# Designing a minibinder for a CarD-like domain

The target is a CarD-like/TRCF RNAP-interacting domain-containing protein from Jeotgalibaca, a member of a family known for contacting RNA polymerase. The binder is a 64-residue minibinder.

Target sequence: MYQVEDYIIYGNEGVCQIEAIEMLDLLKSGKEKAYYVLQPVYRNGTVYTPVDTKVFMRHVITEEAANDLIDQMPSIRAEASGPTNASILKNKYTAAIQENNATDLIQLIKSIYKKAAIAQEKNKKMGQTDKFFLRKSEDLLYGELAVALDMPRNRVRDHVEQRLADLARK

Starting binder sequence: MRELSRRARLRAAAEAARLFLARPAFPDDAEFIVDVPDDDDDDGRFRLRIVVSGDRSFTIDELQ

Backbone model:
């Protein structure tokens, strides 16, 4: 059960804050059902979802877990698997982000960057499917890290790079 | 930003439920654009985009 003011990950919306829990009679039946009222952190709009929703929900990771995750980033393997069909690639990437697992997001991001580097050596551009899912995965990951580390999302990339550079000197 | 009042959000939620109940049973999301009266301004209206999902979740975004 999630509480008001909790920061959570909600499906593909990414990071939201629970603004309220409201009893709504959407069917005008006299029977109310409990809804979470969610505010996406990085966009305007409001999400209403039943407290028993089947959409993926979890708490944003802790600051400690975020720092551990950053320290592990270099050891997460990237796969430069070859794309065949755009539909097959889309399904693969969609499955990889459905669980909203931060380690899986990092693996996906690193894999797309590795694939793009290989394509650049052949004077080829990054494909549209790769661009879309890179943006989506980075938005999800950096959005969660920003909340966990209590900093603006646009500062997370530099923070991660500085932390990894500091660790490499030791 | 001018935030939706509690009454405007409840009216939008009720409309989302009505629109969802009118749909055929498909797994895809349904998107609707509705105009909702502003309780604080007799002549005012909010233009809202409502996306309704199969588990009765919905999103509300204010449009200009």
């Amino acid at each position: 059960m999630y509480q008001v003011e909790d920061y959570i990950i909600y499906g593909n919306e990414g990071v939201c804050q629970i603004e309220a829990i409201e009893m709504l009679d959407l069917l005008k039946s006299g029977k109310e059902k409990a809804y979470y009222v969610l505010q996406p952190v990085y966009r305007n709009g409001t999400v209403y979802t039943p407290v028993d929703t089947k959409v993926f929900m979890r708490h944003v990771i802790t600051e400690e877990a975020a720092n551990d995750l950053i320290d592990q980033m270099p050891s997460i393997r990237a796969e430069a698997s070859g794309p065949t069909n755009a539909s097959i690639l889309k399904n693969k990437y969609t499955a990889a982000i459905q669980e909203n697992n931060a380690t899986d997001l990092i693996q996906l991001i690193k894999s797309i960057y590795k694939k793009a580097a290989i394509a650049q050596e052949k004077n080829k551009k990054m494909g549209q499917t790769d661009k879309f899912f890179l943006r989506k995965s980075e938005d999800l990951l950096y959005g969660e890290l920003a909340v966990a580390l209590d900093m603006p999302r646009n500062r997370v990339r530099d923070h991660v790079e500085q932390r990894l550079a500091d660790l490499a000197r030791k | 930003m001018r935030e939706l009042s509690r009454r405007a959000r409840l009216r939008a939620a009720a409309e989302a439920a009505r629109l969802f109940l009118a749909r055929p049973a498909f797994p895809d999301d349904a998107e609707f654009i509705v105009d909702v009266p502003d309780d604080d301004d007799d002549d005012g209206r909010f233009r809202l985009r409502i996306v309704v999902s199969g588990d009765r979740s919905f999103t509300i975004d204010e449009l200009q």

Every structure and outcome here was computed, never measured in a laboratory.

## The site

The target offered a strand-rich surface. Its greasy part included L24, L26, Y35, V37 and Y48; around it lay the acidic E19 and E22, the basic K28, K33 and R43, and the exposed strand edge at T46 and Y48. The binder met this surface with its first helix and its third strand, residues 56 to 61. In the starting model, binder F58 packed against target L26, Y35 and Y48, binder I60 against Y48, and binder D61 formed a salt bridge with target R43. Each mutant below was built on the best design so far.

## D55S/S57A/F58W

Three neighbouring binder residues changed at once. D55 had hydrogen-bonded to target T53, S57 had packed on T49, and F58 had covered L26, Y35 and Y48 while its backbone paired with that of Y48. What would a larger aromatic do here? The mutant was a poorer predicted binder, so the starting design stayed in place. The model gave no dependable placement, leaving no new contacts to read. Tryptophan's extra bulk may have fitted badly, but the three substitutions were not separated.

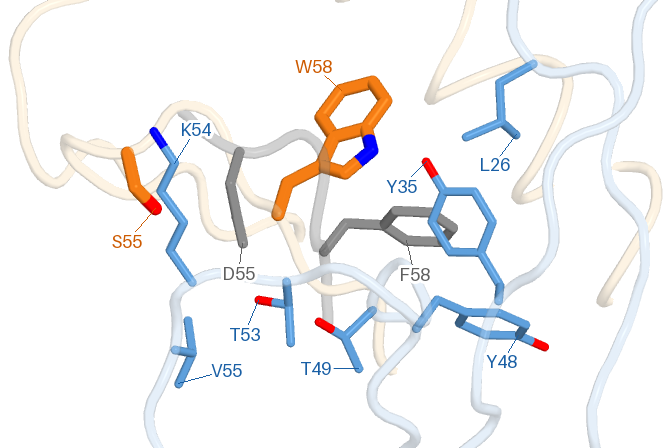
F58W and D55S laid onto the earlier design's pose, near target L26, Y35, Y48, T49, T53, K54 and V55; old side chains are gray, new ones orange and target residues blue. Here and below, any dashes link polar atoms that lie close in one sampled model; the discussion ignores those that don't recur across predictions.

## A17V/R56F/I60F

On the helix, A17 had touched target L26. On the strand, I60 had packed on Y48 and paired backbone to backbone with T46, while R56 had made a backbone hydrogen bond to Y35 with its positive side chain near K33. This mutant was inferior by the score and was set aside. Its predicted placement was too uncertain to interpret. Removing the like charge near K33 brought no visible reward, though two larger side chains arrived with it and could have masked one.

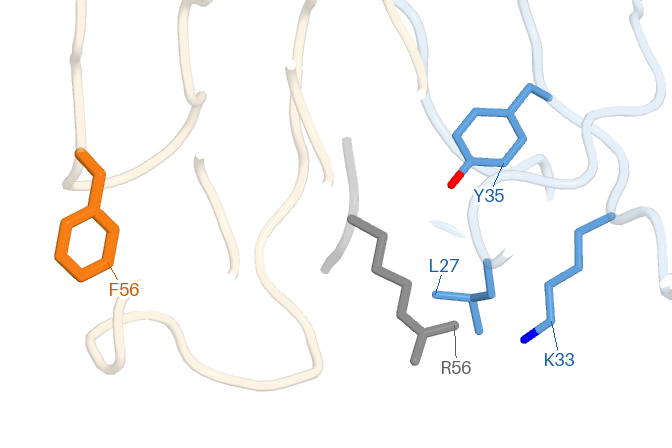
R56F laid onto the earlier design's pose, with target L27, K33 and Y35.

## P24Y/R56G/I60A

Here R56 and I60 shrank, while P24, which had no steady target contact, became tyrosine. The modelled interface deteriorated, and the starting design remained the best design so far. Again, no reliable new contacts emerged. Alanine offers less greasy surface than isoleucine, which may have cost packing on Y48; glycine's flexibility in the strand is another possible cause.

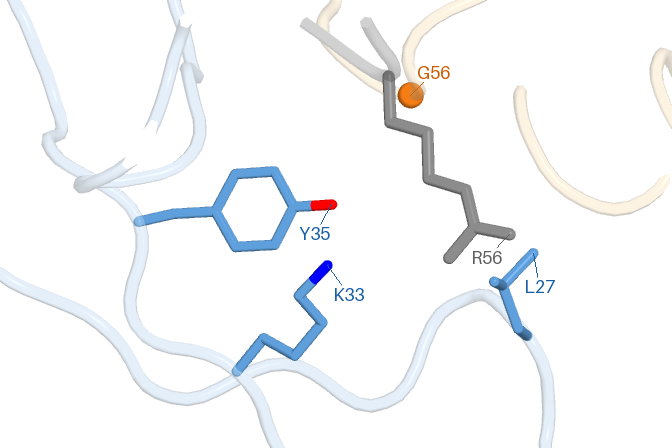
R56G, with target L27, K33 and Y35.

## R9K/L21N/I60N

R9 had only grazed target E19 and Y48, L21 had packed on L27, and I60 had held its place over Y48. The lysine kept the positive charge; the two asparagines replaced greasy side chains with polar ones. The combination was predicted to weaken binding and was not kept. With no trustworthy pose, the likeliest explanation is the loss of greasy surface at 21, 60 or both.

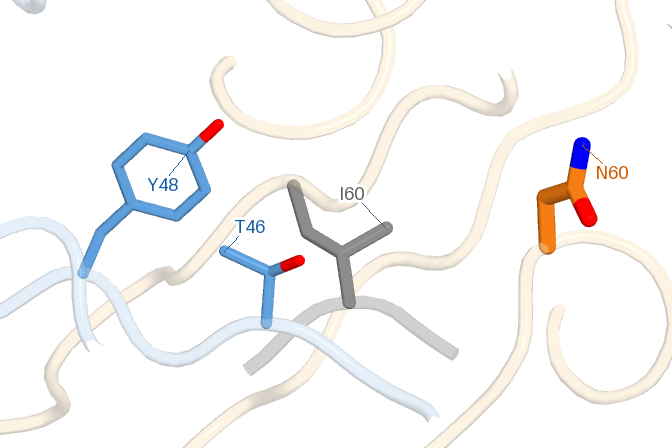
I60N laid onto the earlier design's pose, with target T46 and Y48.

## L10N/F58I/D61E

L10 had lightly touched target E22 and L24, F58 had spread over the aromatic patch, and D61 had bridged to R43. This time the score barely moved: the trio was predicted to be tolerated, but the starting design was retained. N10 gained hydrogen bonds to E22 and Y48, I58 kept only its backbone pairing with Y48, and E61 merely brushed N44 and G45. R6 also gained a salt bridge with E19. New polar contacts may have offset the lost packing and the lost bridge to R43.

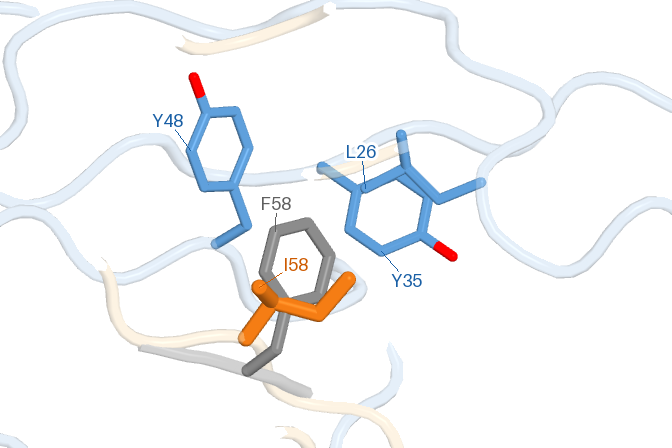
F58I, with target L26, Y35 and Y48.

## L21K

A single substitution gives a cleaner reading. L21 had packed on target L27 near the end of the helix, and lysine put a positive charge there. The score was essentially unchanged, and the starting design was kept. K21 lay loosely beside L27 and K28. This contact apparently contributed little by itself, since losing most of it cost nothing noticeable.

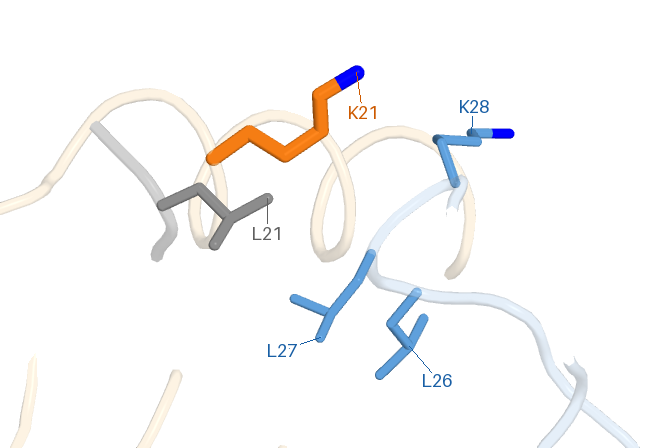
L21K, with target L26, L27 and K28.

## F58H

Another single substitution tested the centre of the patch, where F58 had packed on target L26, Y35 and Y48. Histidine is also aromatic, but smaller and more polar. It was a poorer predicted binder, and F58 stayed. No dependable pose was returned, yet with nothing else altered the drop belongs to this position. Histidine's polarity probably suits such a greasy patch less well.

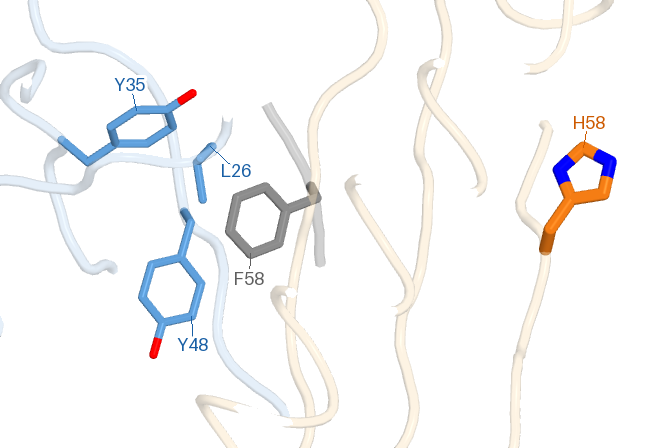
F58H laid onto the earlier design's pose, with target L26, Y35 and Y48.

## A17L/D55V/F58T

A17 had touched target L26, D55 had hydrogen-bonded to T53, and F58 was still the central packing residue. Leucine enlarged the first, valine removed the charge of the second, and threonine cut the third down to a small, partly polar side chain. Together they were predicted to be damaging, so the starting design stood. The placement was again unresolved. Loss of the phenylalanine's broad surface is a reasonable suspect, but not an isolated one.

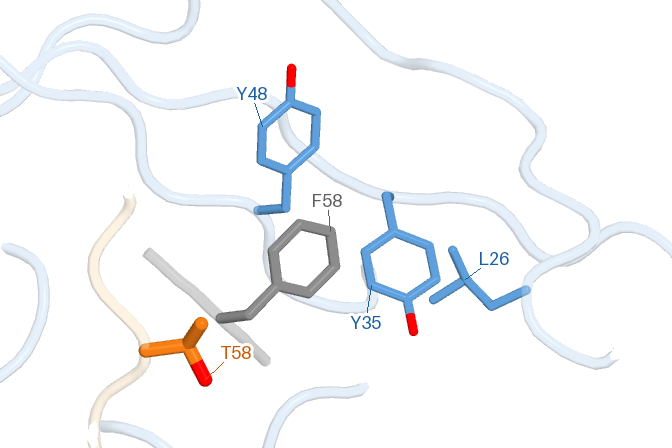
F58T laid onto the earlier design's pose, with target L26, Y35 and Y48.

## E3R/D29P/S53F

None of these three binder residues, E3 and D29 in loops and S53 on the second strand, had a steady target contact. Would changes away from the interface matter? The modelled interface improved, and this mutant became the best design so far. R3, P29 and F53 still made no steady contact with the target. Elsewhere, A14 took over packing on L26 from A17, and the D55 bond to T53 disappeared. These contacts do not explain the gain, nor show which substitution brought it.

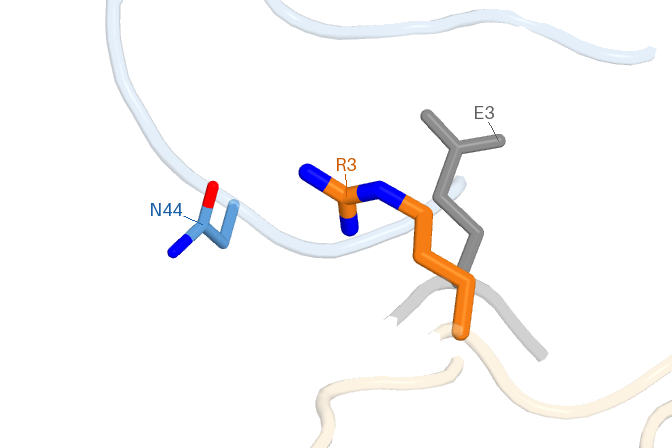
E3R, with target N44.

## L10M/A14L/R56K

In the new background, L10 packed on target L24 and Y48, A14 on L26, and R56 kept its backbone bond to Y35. All three replacements preserved the general chemistry. The result was level with the best design so far, which was not replaced. M10, L14 and K56 reproduced the old contacts; A17 regained L26, while R6 lost its packing on E22. Like-for-like chemistry probably explains the small effect.

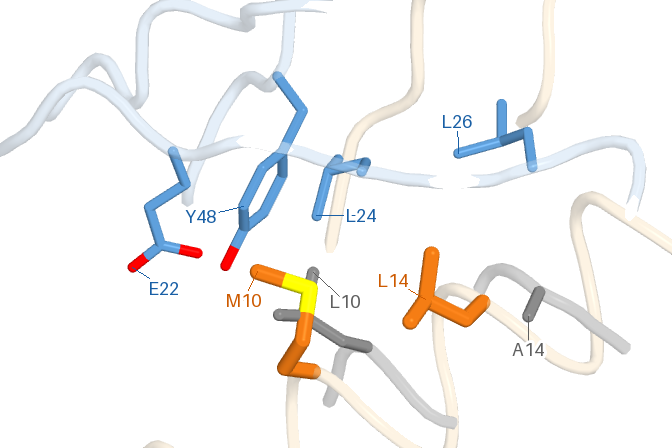
L10M and A14L, with target E22, L24, L26 and Y48.

## I60V

I60 packed on target Y48 and paired through its backbone with T46. Valine is slightly smaller but just as greasy. Made alone, this substitution was predicted to strengthen binding, and V60 was carried forward. Both original contacts survived, while L10 gained packing on E22 and R18 on L26. Valine's branched shape is well suited to a strand, which may have helped.

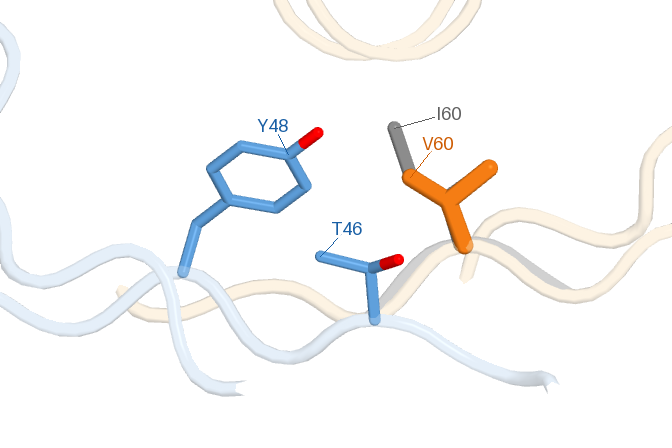
I60V, with target T46 and Y48.

## A17P/F58L/D61E

A17 now only skimmed target L26, F58 packed on L24, L26, Y35 and Y48, and D61 held its bridge to R43. The mutant was far inferior by the score, and the I60V design remained the reference. No believable interface was left to inspect. Proline is a poor fit within a helix, making A17P a strong suspect, although the leucine and glutamate were not tested apart from it.

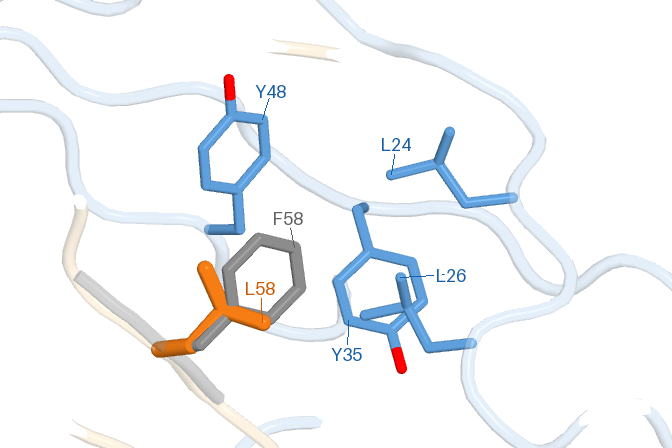
F58L, with target L24, L26, Y35 and Y48.

## D28R

D28 sat in a binder loop without a steady target contact, and arginine reversed its charge. Predicted binding was practically the same, so D28 was retained. R28 touched nothing steadily either; R6 merely shifted its salt bridge from E22 to E19. Distance from the target is the simplest explanation.

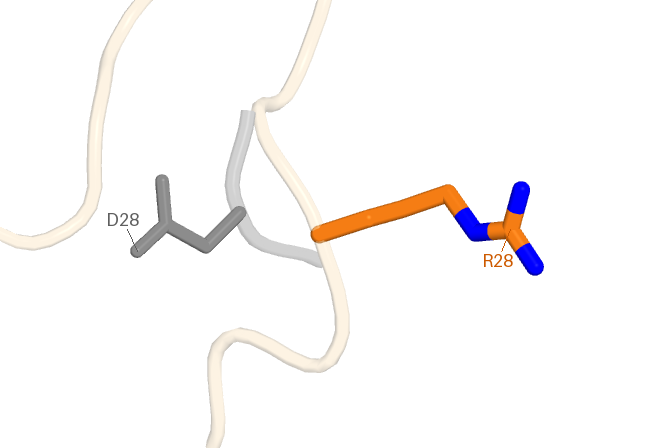
D28R, with no target residue close enough to be drawn.

## R18F

R18 hydrogen-bonded to the backbone of target D25 and packed on L26 and K28. Phenylalanine offered more greasy surface but no side-chain hydrogen bond. This lone substitution was predicted to be severely damaging, and R18 stayed. F18 did pack, on L27 and K28, but evidently that was no compensation. The lost polar contact is the likely reason.

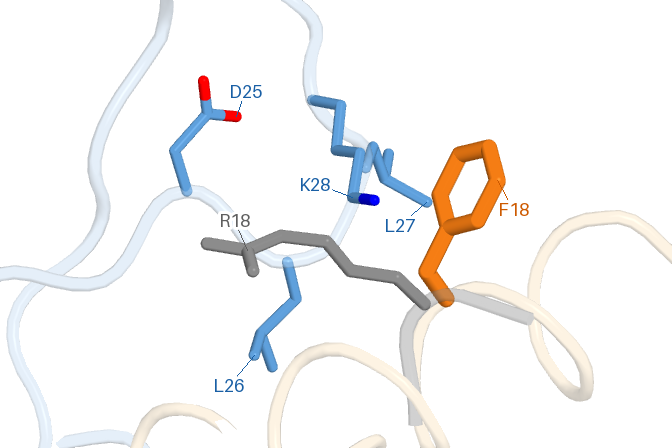
R18F, with target D25, L26, L27 and K28.

## R6L/R9L/D61N

Three polar contacts were at stake: R6 with target E22, R9 with T46, and D61 with R43. The mutant was a poorer predicted binder and was dropped. L6 and L9 found no steady contact, and N61 barely met N44 and G45. L10 also lost its packing on L24. Uncharged replacements could not restore the salt bridges, a likely but shared cause.

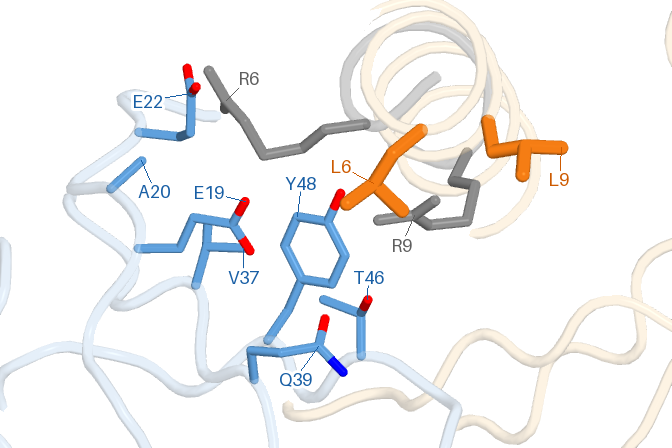
R6L and R9L, with target E19, A20, E22, V37, Q39, T46 and Y48.

## R9L/E15A/D61E

R9 again gave up its hydrogen bond to target T46 and D61 its bridge to R43, while E15 had no steady contact to lose. The modelled interface deteriorated, leaving the best design so far unchanged. L9 packed on Y48 and E61 on G45, but L10 lost both L24 and Y48. The greasy contact from L9 apparently did not repay what was lost around it.

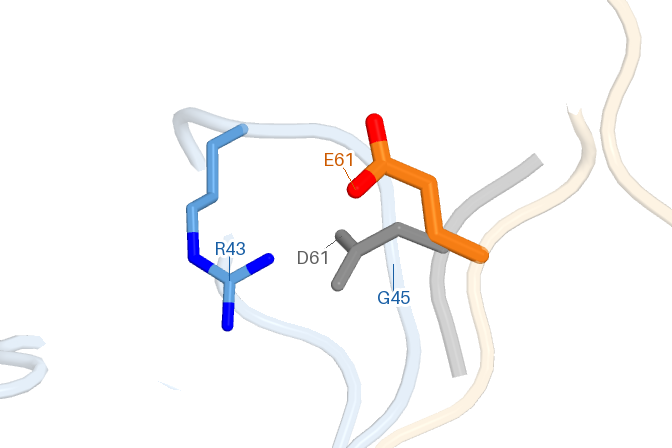
D61E, with target R43 and G45.

## R6W/L21M/D61E

R6 bridged to target E22, L21 packed on L26 and L27, and D61 bridged to R43. Despite these contacts, the mutant held steady by the score, though it did not displace the best design so far. W6 touched nothing steadily, M21 moved to K28, and E61 packed on G45. L10 lost E22 and L24. The contacts do not show what made up for these losses.

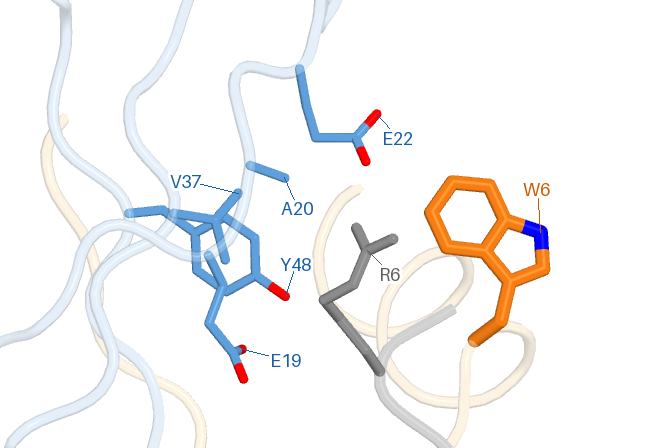
R6W, with target E19, A20, E22, V37 and Y48.

## L4M/A14L/V52L

L4 and V52 had no steady target contact, while A14 barely reached target L26. The mutant was superior by a large margin and became the best design so far. L14 packed firmly on L26; M4 and L52 remained without steady contacts. R6 gained packing on V37 and R56 on L26, though L10 lost E22. Leucine's larger greasy surface plausibly helped at L26, but A14L had been neutral in an earlier combination, so it cannot claim the whole gain.

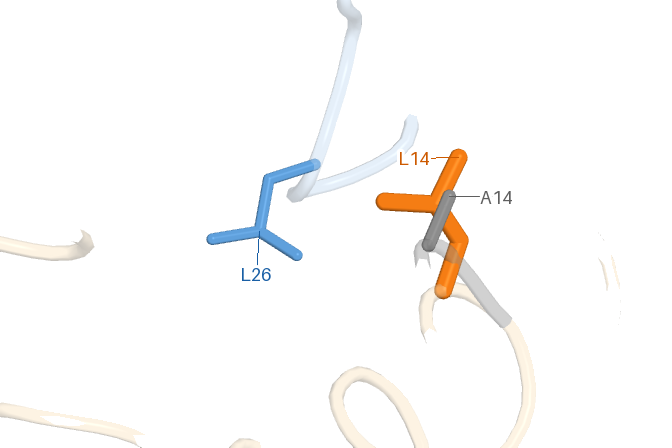
A14L, with target L26.

## The final design

That last mutant was the overall best, with a much better predicted interface than the starting design.

Final binder sequence: MRRMSRRARLRAALEAARLFLARPAFPDPAEFIVDVPDDDDDDGRFRLRIVLFGDRSFTVDELQ

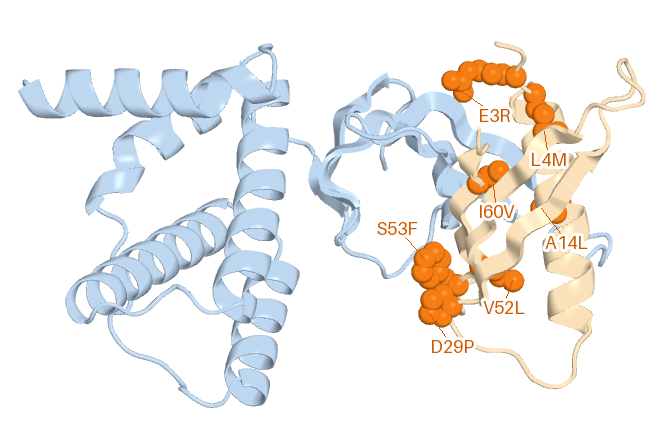
The whole final complex, with the target pale blue, the binder pale orange and the side chains that differ from the start shown as orange spheres.

## What this target wants from a binder

The predictions favored a greasy strand face. Position 58 sat over target L24, Y35 and Y48, and phenylalanine was the safest choice: histidine alone was worse, while isoleucine was tolerated only in company. At position 60, beside Y48, valine beat isoleucine; phenylalanine, alanine and asparagine all appeared in losing combinations.

On the helix, the predictions favored arginine at 18, where it reached the backbone of target D25 and L26; phenylalanine was a costly replacement. Leucine at 14 suited L26, with its share of the final gain unsettled. A greasy residue at 10 met L24 and Y48, though asparagine was tolerated in one combination. Position 21 was forgiving, accepting lysine alone.

Charge deserved more caution. R6 faced E22 and D61 faced R43, but each was replaced in a mutant that held level, so neither looked indispensable. Both mutants with leucine at 9 did worse, making arginine the safer choice there. The predictions advise against polar replacements at 58, loss of R18, and proline at 17, the last only as a strong suspicion. Finally, the gain from E3R/D29P/S53F is a reminder that residues away from the target can matter even when contacts cannot say why.